# Refining a nanobody against a pyocin knob domain protein

The target is a pyocin knob domain-containing protein from Sellimonas.

Target sequence: MYGGTEIPKNSDMNSYNKFGNYYCPTNSAALTLKNAPFTEAFTMTVEAAAGIPDKYQGQIYRRLGDGAIAYRYYSNDGSRWLDYVYFVGKSSLTN

Starting nanobody, numbered sequentially along the chain: QVQLQESGGGLVQAGGSLRLSCAAAGRTSSLYLIGWFRQAPGKEREFVGTMVLSNGTTYYADSVKGRFIISRDNAKNTVYLQMNSLKPEDTAVYYCAANSSPLGALYNAKYWGQGTQVTVSS

The two are predicted to dock like this:
């Protein structure tokens, strides 16, 4: 069984710049996070921009409840995360 | 466009109870969440609990689950934090925060109150 790395409660999503798969399993955990794109549970992947190691890391988030997607890249000059871009997903809600 | 005002803080003995209020004024019909944070001296501000206003669903940090209860009075645009079985580690300034959307982090909420001090003595 494959699993991602659980994001600890109270984490800052600006610190997640290492390549990998991550998850925030509950809404209560998501609510503790700084700089997250959602107040609800999600999965997240950190990816590298093609061909440029240690720069241009991207974060892609998938919200568990309805499949909404949020995406951002670290800036070209290496100084900050760019603003999130949001895409509305279509999925059935369980609650 | 929304103003939040906390009240109800004070000094209380360990094991005691206290109820905080967060009164919302202004364009409150646009709010999605109202929640509570706290900050102890020398520590980072931490999430305590929140209510989704459309359906009344509540969420709590693990450290307070079972002891703290969030409720509301829609007629007064007020959300309450009932704090029971208080412990010295609950000592902090308590902040009310609100956001108009499930997007973004509640830590980055647009609206914040001024804070109210809660001190739990042993």
């Amino acid at each position: 069984m494959y699993g991602g790395t659980e994001i600890p409660k109270n984490s800052d999503m600006n610190s997640y710049n290492k390549f990998g798969n991550y998850y925030c399993p509950t809404n209560s955990a998501a609510l503790t996070l700084k700089n997250a794109p959602f107040t609800e549970a999600f999965t997240m992947t950190v990816e590298a921009a093609a061909g440029i190691p240690d720069k241009y890391q991207g974060q892609i988030y998938r919200r568990l409840g309805d499949g909404a997607i949020a995406y951002r890249y670290y800036s070209n000059d290496g100084s900050r995360w760019l603003d999130y871009v949001y895409f509305v997903g279509k999925s059935s809600l369980t609650n | 466009q929304v103003q939040l005002q906390e009240s109800g803080g004070g000094l209380v003995q360990a094991g005691g109870s206290l109820r905080l209020s967060c009164a919302a004024a202004g364009r409150t019909s646009s709010l999605y969440l109202i929640g509570w944070f706290r900050q102890a001296p020398g520590k980072e501000r931490e999430f305590v609990g929140t209510m989704v206003l459309s359906n009344g669903t509540t969420y709590y940090a693990d450290s307070v689950k079972g002891r703290f209860i969030i409720s509301r009075d829609n007629a007064k645009n007020t959300v309450y934090l009932q704090m029971n079985s208080l412990k010295p580690e609950d000592t902090a300034v308590y902040y009310c925060a609100a956001n108009s959307s499930p997007l973004g982090a509640l830590y980055n909420a647009k609206y914040w109150g001024q804070g109210t001090q809660v001190t739990v003595s042993s």

Every structure and binding outcome here comes from computation, not experiment.

## CDR3 and its neighbours

With A105S introduced, the binder's predicted affinity holds about steady. In CDR3, Ala105 rests against the target's Ala36 and shares a backbone hydrogen bond with it. Serine keeps that bond and trades the packing for a hydrogen bond to the backbone of target Leu33, apparently an even exchange. The starting design remains the running best.

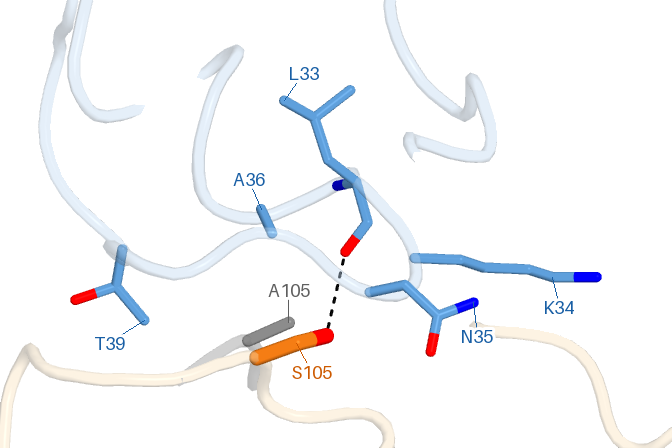
A105S near target Leu33, Ala36 and Thr39, with the old side chain gray, the new one orange and target residues blue. Throughout, dashed lines are the polar contacts of just the one model drawn; a bond that most other predictions lack is treated as absent in the text.

G104Y makes for a worse predicted binder. Gly104 forms a main-chain hydrogen bond with target Pro37, whereas the tyrosine candidate cannot be placed reliably on the target. So close an approach of two backbones may leave little room for a ring.

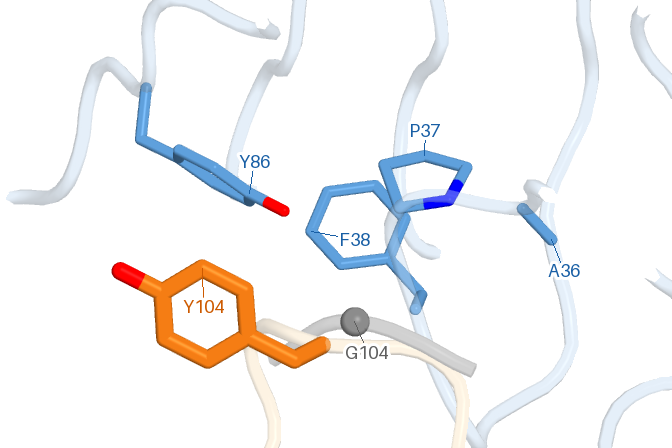
G104Y beside target Pro37, Phe38 and Tyr86.

Owing to P102Y, L106S and Y107W, the modelled complex weakens. The original CDR3 residues hydrogen-bond to target Thr39, touch Leu31 and lie along Thr32 to Lys34, respectively. The candidate has no dependable pose, and the loss cannot be traced to any one replacement.

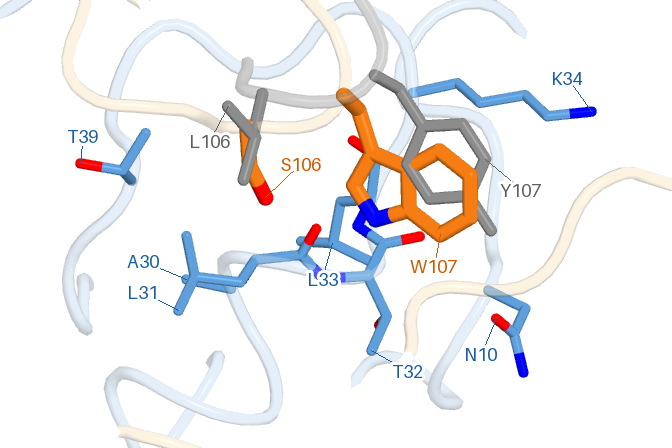
Y107W and L106S overlaid on the earlier pose, near target Leu31, Thr32 and Lys34.

Once T50N, L103W and G104D are made, binding is expected to decrease. Thr50 in CDR2 touches target Leu31, and Leu103 nestles against Phe38 and Tyr86. Added bulk there or a charge at 104 could be disruptive, but the uncertain model cannot separate the three effects.

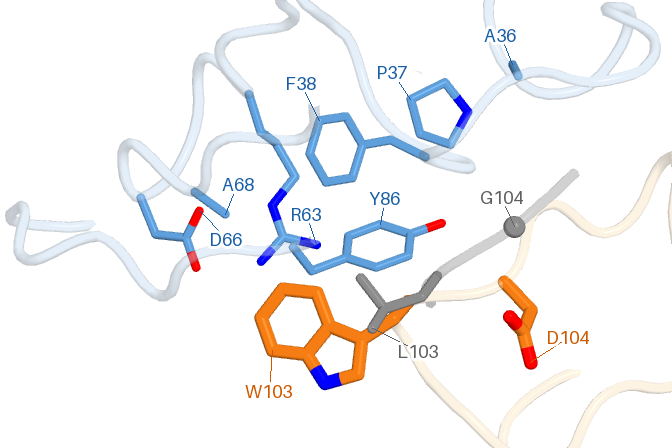
L103W and G104D overlaid on the earlier pose, near target Pro37, Phe38 and Tyr86.

L106Q yields a binder predicted to grip the target less firmly. Leu106 meets Leu31 on a short target helix, a pairing of two nonpolar side chains. Glutamine gives no trustworthy pose, and its polar amide is probably a poor partner for that leucine.

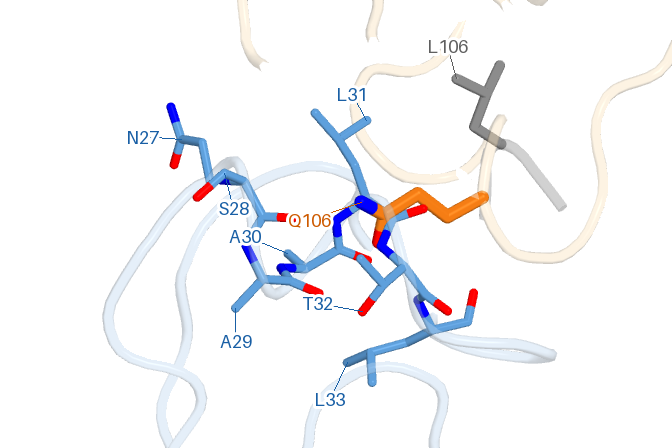
L106Q overlaid on the earlier pose, near target Leu31 and Thr32.

## The CDR loops around target Leu31 to Thr39

With L33V introduced, predicted affinity falls. The binder's Leu33, in CDR1, leans on target Thr39. Valine is shorter and may not reach as far, although the candidate's placement is too uncertain to confirm this.

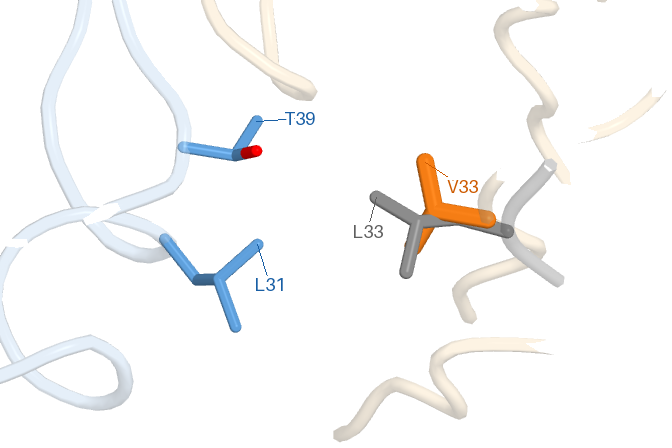
Binder replacement L33V near target Leu31 and Thr39.

Together, N55T, S100E and A105S make for a better predicted binder. Ser105 again bonds to the backbone of target Leu33 and Ala36, while positions 55 in CDR2 and 100 in CDR3 make no lasting target contact before or after. Since A105S alone was neutral, these contacts do not explain the gain. All three replacements are carried into the new running best.

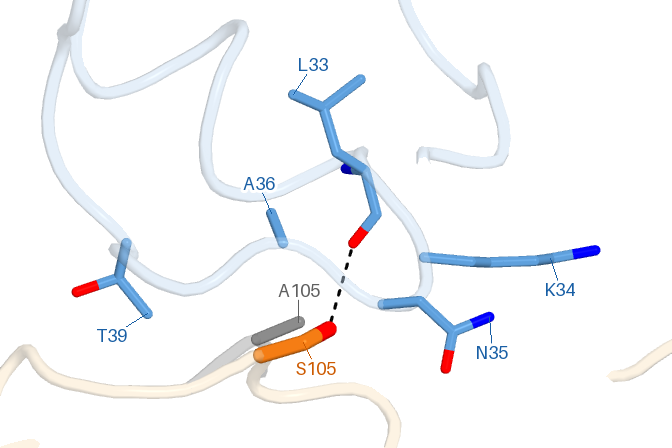
A105S near target Leu33, Asn35 and Ala36.

Owing to L103P, S105N and Y107F, the modelled complex weakens greatly. Proline shortens the side chain facing target Phe38 and Tyr86, asparagine enlarges the one bonded to Leu33, and phenylalanine removes the hydroxyl from the ring beside Lys34. No reliable pose emerges, and any of these could contribute.

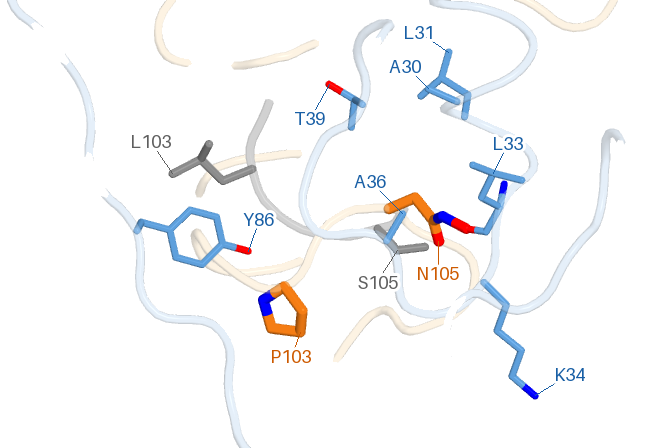
S105N and L103P near target Leu33, Ala36 and Tyr86.

Once Y59N, L103F and G104Q are made, binding is expected to drop far below the running best. Tyr59 in CDR2 hydrogen-bonds to target Asn27 and covers Ser28 and Leu31, a span asparagine could hardly match. Leu103 and Gly104, whose backbone now also bonds to target Tyr86, both become bulkier. The pose is uncertain, and the individual costs are unknown.

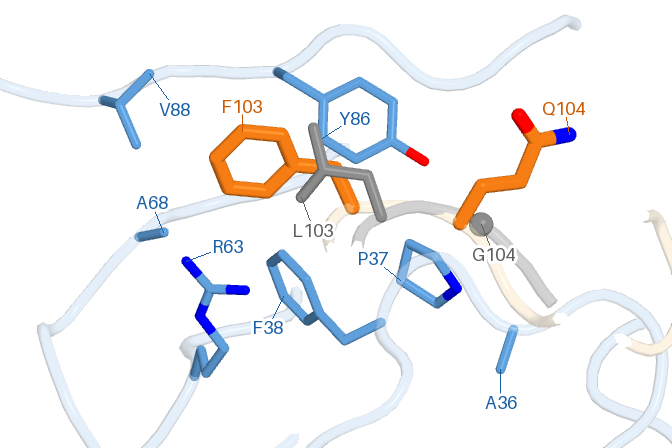
L103F and G104Q near target Pro37, Phe38 and Tyr86.

S105Y yields a binder predicted to grip much less firmly. Ser105 sits against the backbone of target Leu33 and Ala36, and the tyrosine candidate finds no convincing placement. A site that accepts alanine and serine is probably too tight for an aromatic ring.

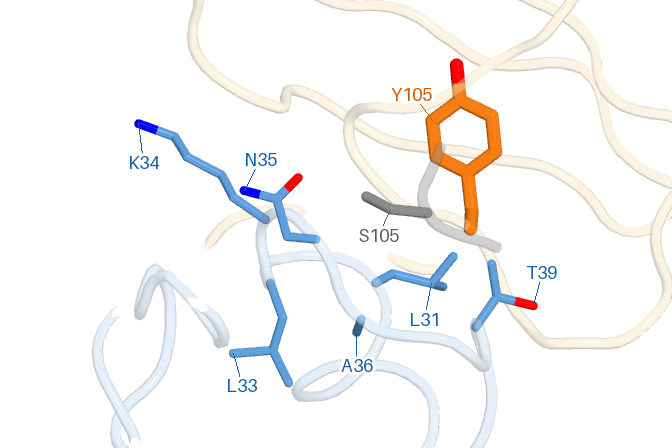
S105Y overlaid on the earlier pose, near target Leu33 and Ala36.

With L106F introduced, predicted affinity rises. In the running best, Leu106 only grazes target Thr39, whereas phenylalanine settles against Leu31. Taken with the glutamine result, this suggests that the site rewards a large nonpolar side chain able to reach the helix. Phe106 joins the running best.

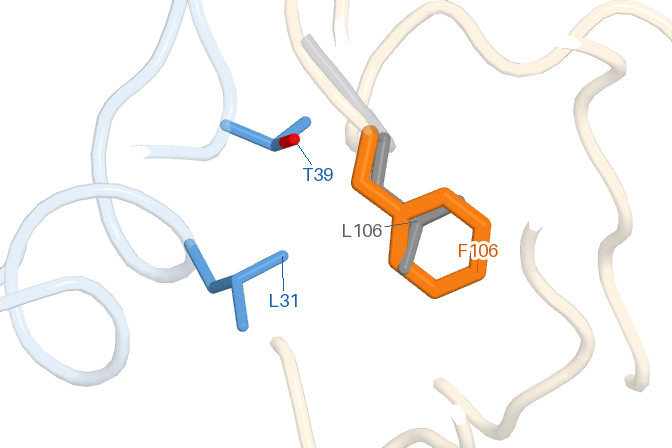
L106F with target Leu31 and Thr39.

## The CDR3 backbone and flanking side chains

S105P makes for a worse predicted binder. Proline touches target Asn35 and Ala36, but it has neither a hydroxyl nor a backbone NH, and serine's hydrogen bonds to Leu33 and Ala36 disappear. The binder's Tyr107 also loses contact with target Leu33. Small size alone seems insufficient at 105.

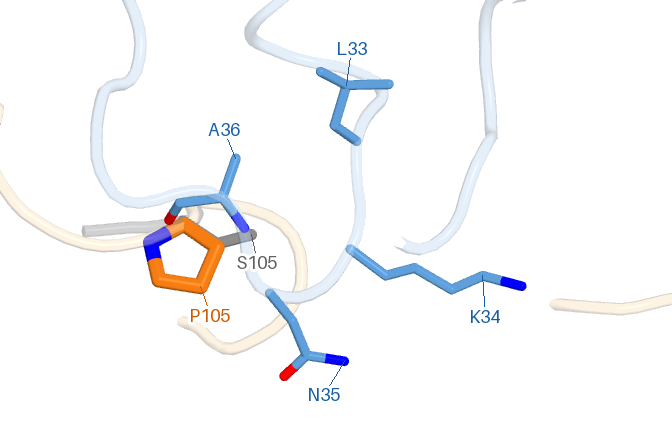
S105P near target Leu33, Asn35 and Ala36.

Owing to G104F, the modelled complex weakens sharply. Glycine's backbone bonds to target Pro37 and Tyr86 give way to glancing contacts with those residues, Ala36 and Thr39. The binder's Leu103 gains a backbone hydrogen bond to Tyr86, which does not make up the loss. As with tyrosine, the ring probably keeps the two backbones apart.

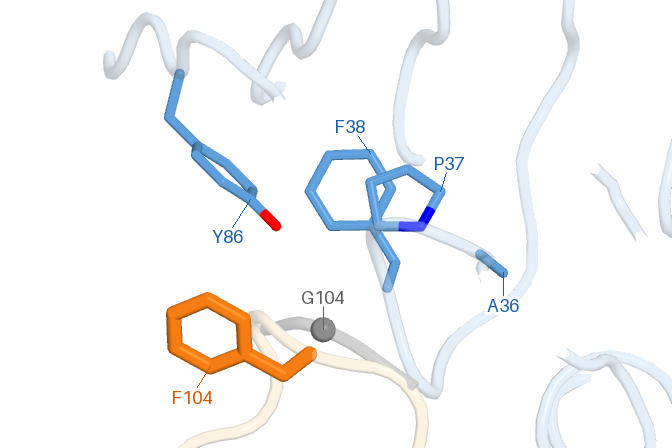
G104F beside target Ala36, Pro37 and Tyr86.

Once T50Y, F106S and Y107K are made, binding is expected to decrease steeply. These replacements alter two of the binder's contacts with target Leu31 and put a positive charge where tyrosine lay against Lys34. Lost packing and charge repulsion are both plausible, but no dependable pose is available to distinguish them.

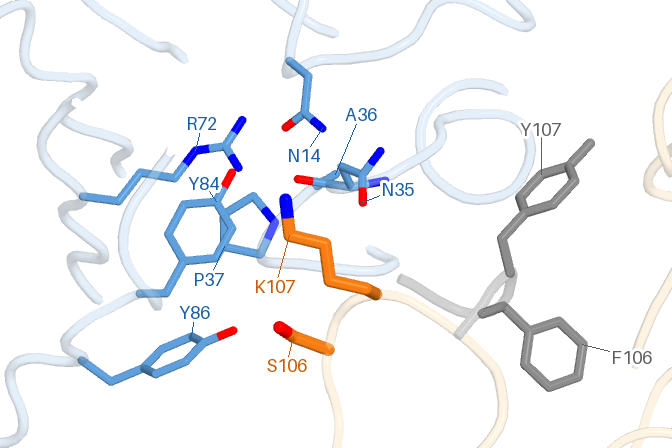
Y107K and F106S overlaid on the earlier pose, with target Asn35, Ala36 and Pro37.

Combining Y59H, G104K and Y107I yields a binder predicted to grip far less firmly. The tyrosines covering target Asn27 to Leu31 and Thr32 to Lys34 both shrink, while a long charged side chain replaces the glycine beside Pro37. The candidate cannot be positioned with confidence, so no single cause can be assigned.

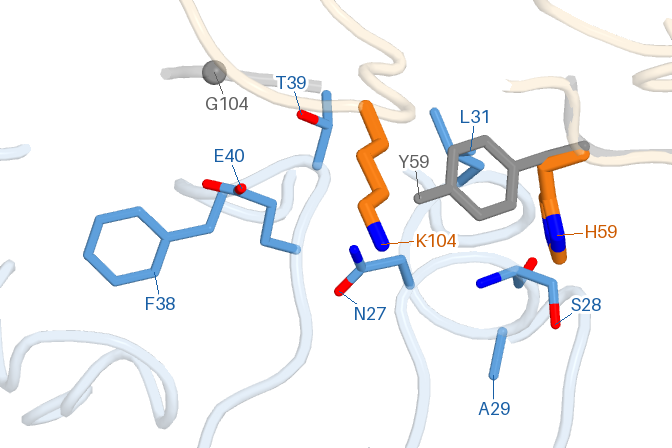
G104K and Y59H overlaid on the earlier pose, with target Asn27, Leu31 and Phe38.

With P102Y introduced, predicted affinity falls. Tyr102 reaches target Arg63, and the binder's Tyr32 gains a hydrogen bond to target Glu40, but the backbone bonds from 102 to Thr39 are lost. Proline's rigidity may hold the loop in the shape those bonds require, and the new contacts appear to be worth less.

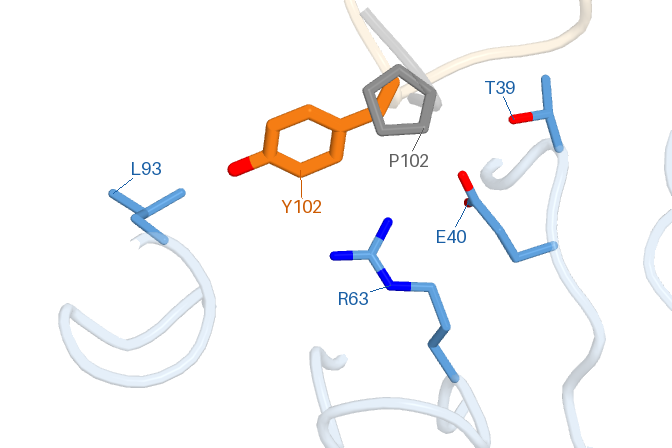
P102Y near target Thr39, Glu40 and Arg63.

Together, Y59H, G104Y and Y107W make for a far worse predicted binder, with no reliable pose. The rings facing target Asn27 and Lys34 both change, and a third is added beside Pro37. G104Y was already unfavorable alone, so the result says little about the other two.

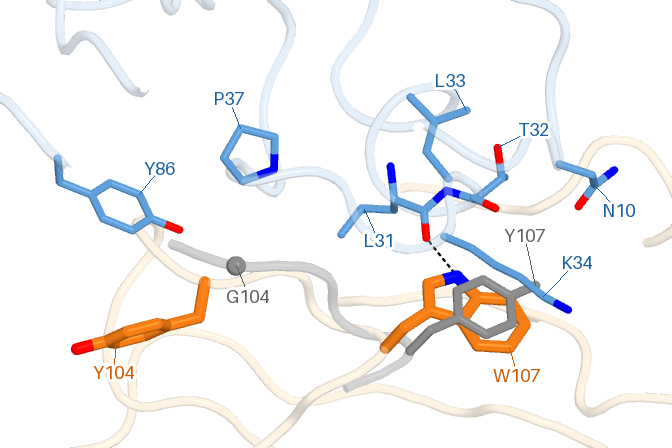
Y107W and G104Y near target Lys34, Pro37 and Tyr86.

Owing to N99M, the modelled complex strengthens. Asn99 in CDR3 has no steady target contact, but the longer, nonpolar methionine lies against target Thr39. The binder's Gly104 also gains a main-chain hydrogen bond with Thr39, suggesting that the new packing helps seat the loop. Met99 is kept.

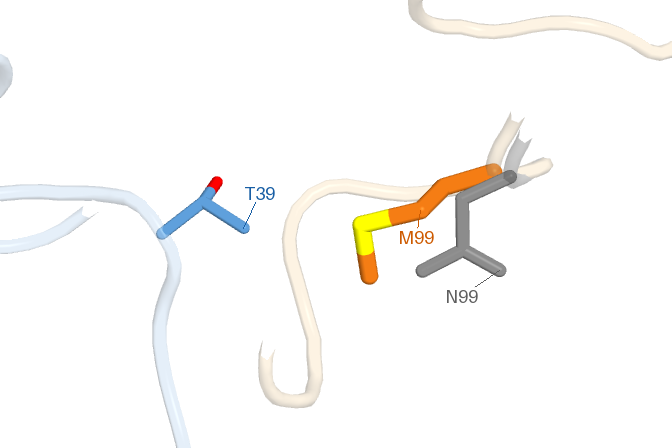
N99M beside target Thr39.

## The whole interface

The best design carries N55T, N99M, S100E, A105S and L106F. It is predicted to bind far better than the starting nanobody, and its interface is modelled with confidence.

Final sequence: QVQLQESGGGLVQAGGSLRLSCAAAGRTSSLYLIGWFRQAPGKEREFVGTMVLSTGTTYYADSVKGRFIISRDNAKNTVYLQMNSLKPEDTAVYYCAAMESPLGSFYNAKYWGQGTQVTVSS

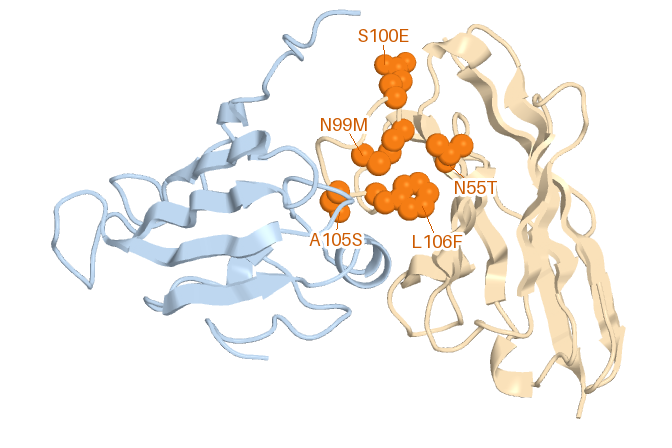
The final complex, with the target pale blue, the binder pale orange and side chains that differ from the start as orange spheres.

The predictions favor a CDR3 that lies close along the target loop from Leu33 to Thr39, held by backbone hydrogen bonds. That fit is best served by proline at binder position 102, glycine at 104 and a small residue such as serine at 105.

Around this core, the models prefer nonpolar packing: Met99 on target Thr39, and Phe106 on target Leu31 alongside the binder's Phe47 and Thr50. Leu103 covers target Phe38, Tyr86 and Val88, Tyr59 bonds to Asn27, and Tyr107 lies along Thr32 to Lys34. These three were changed only in combinations, so their individual importance is less certain. Framework Glu44 and Asp62 form salt bridges with target Lys34 and Lys9, respectively, and were never varied.

The predictions argue against aromatic rings at 104 or 105, proline at 105, a polar side chain at 106 and shortening the binder's Leu33. They also disfavor trading the loop's backbone hydrogen bonds for new side-chain contacts.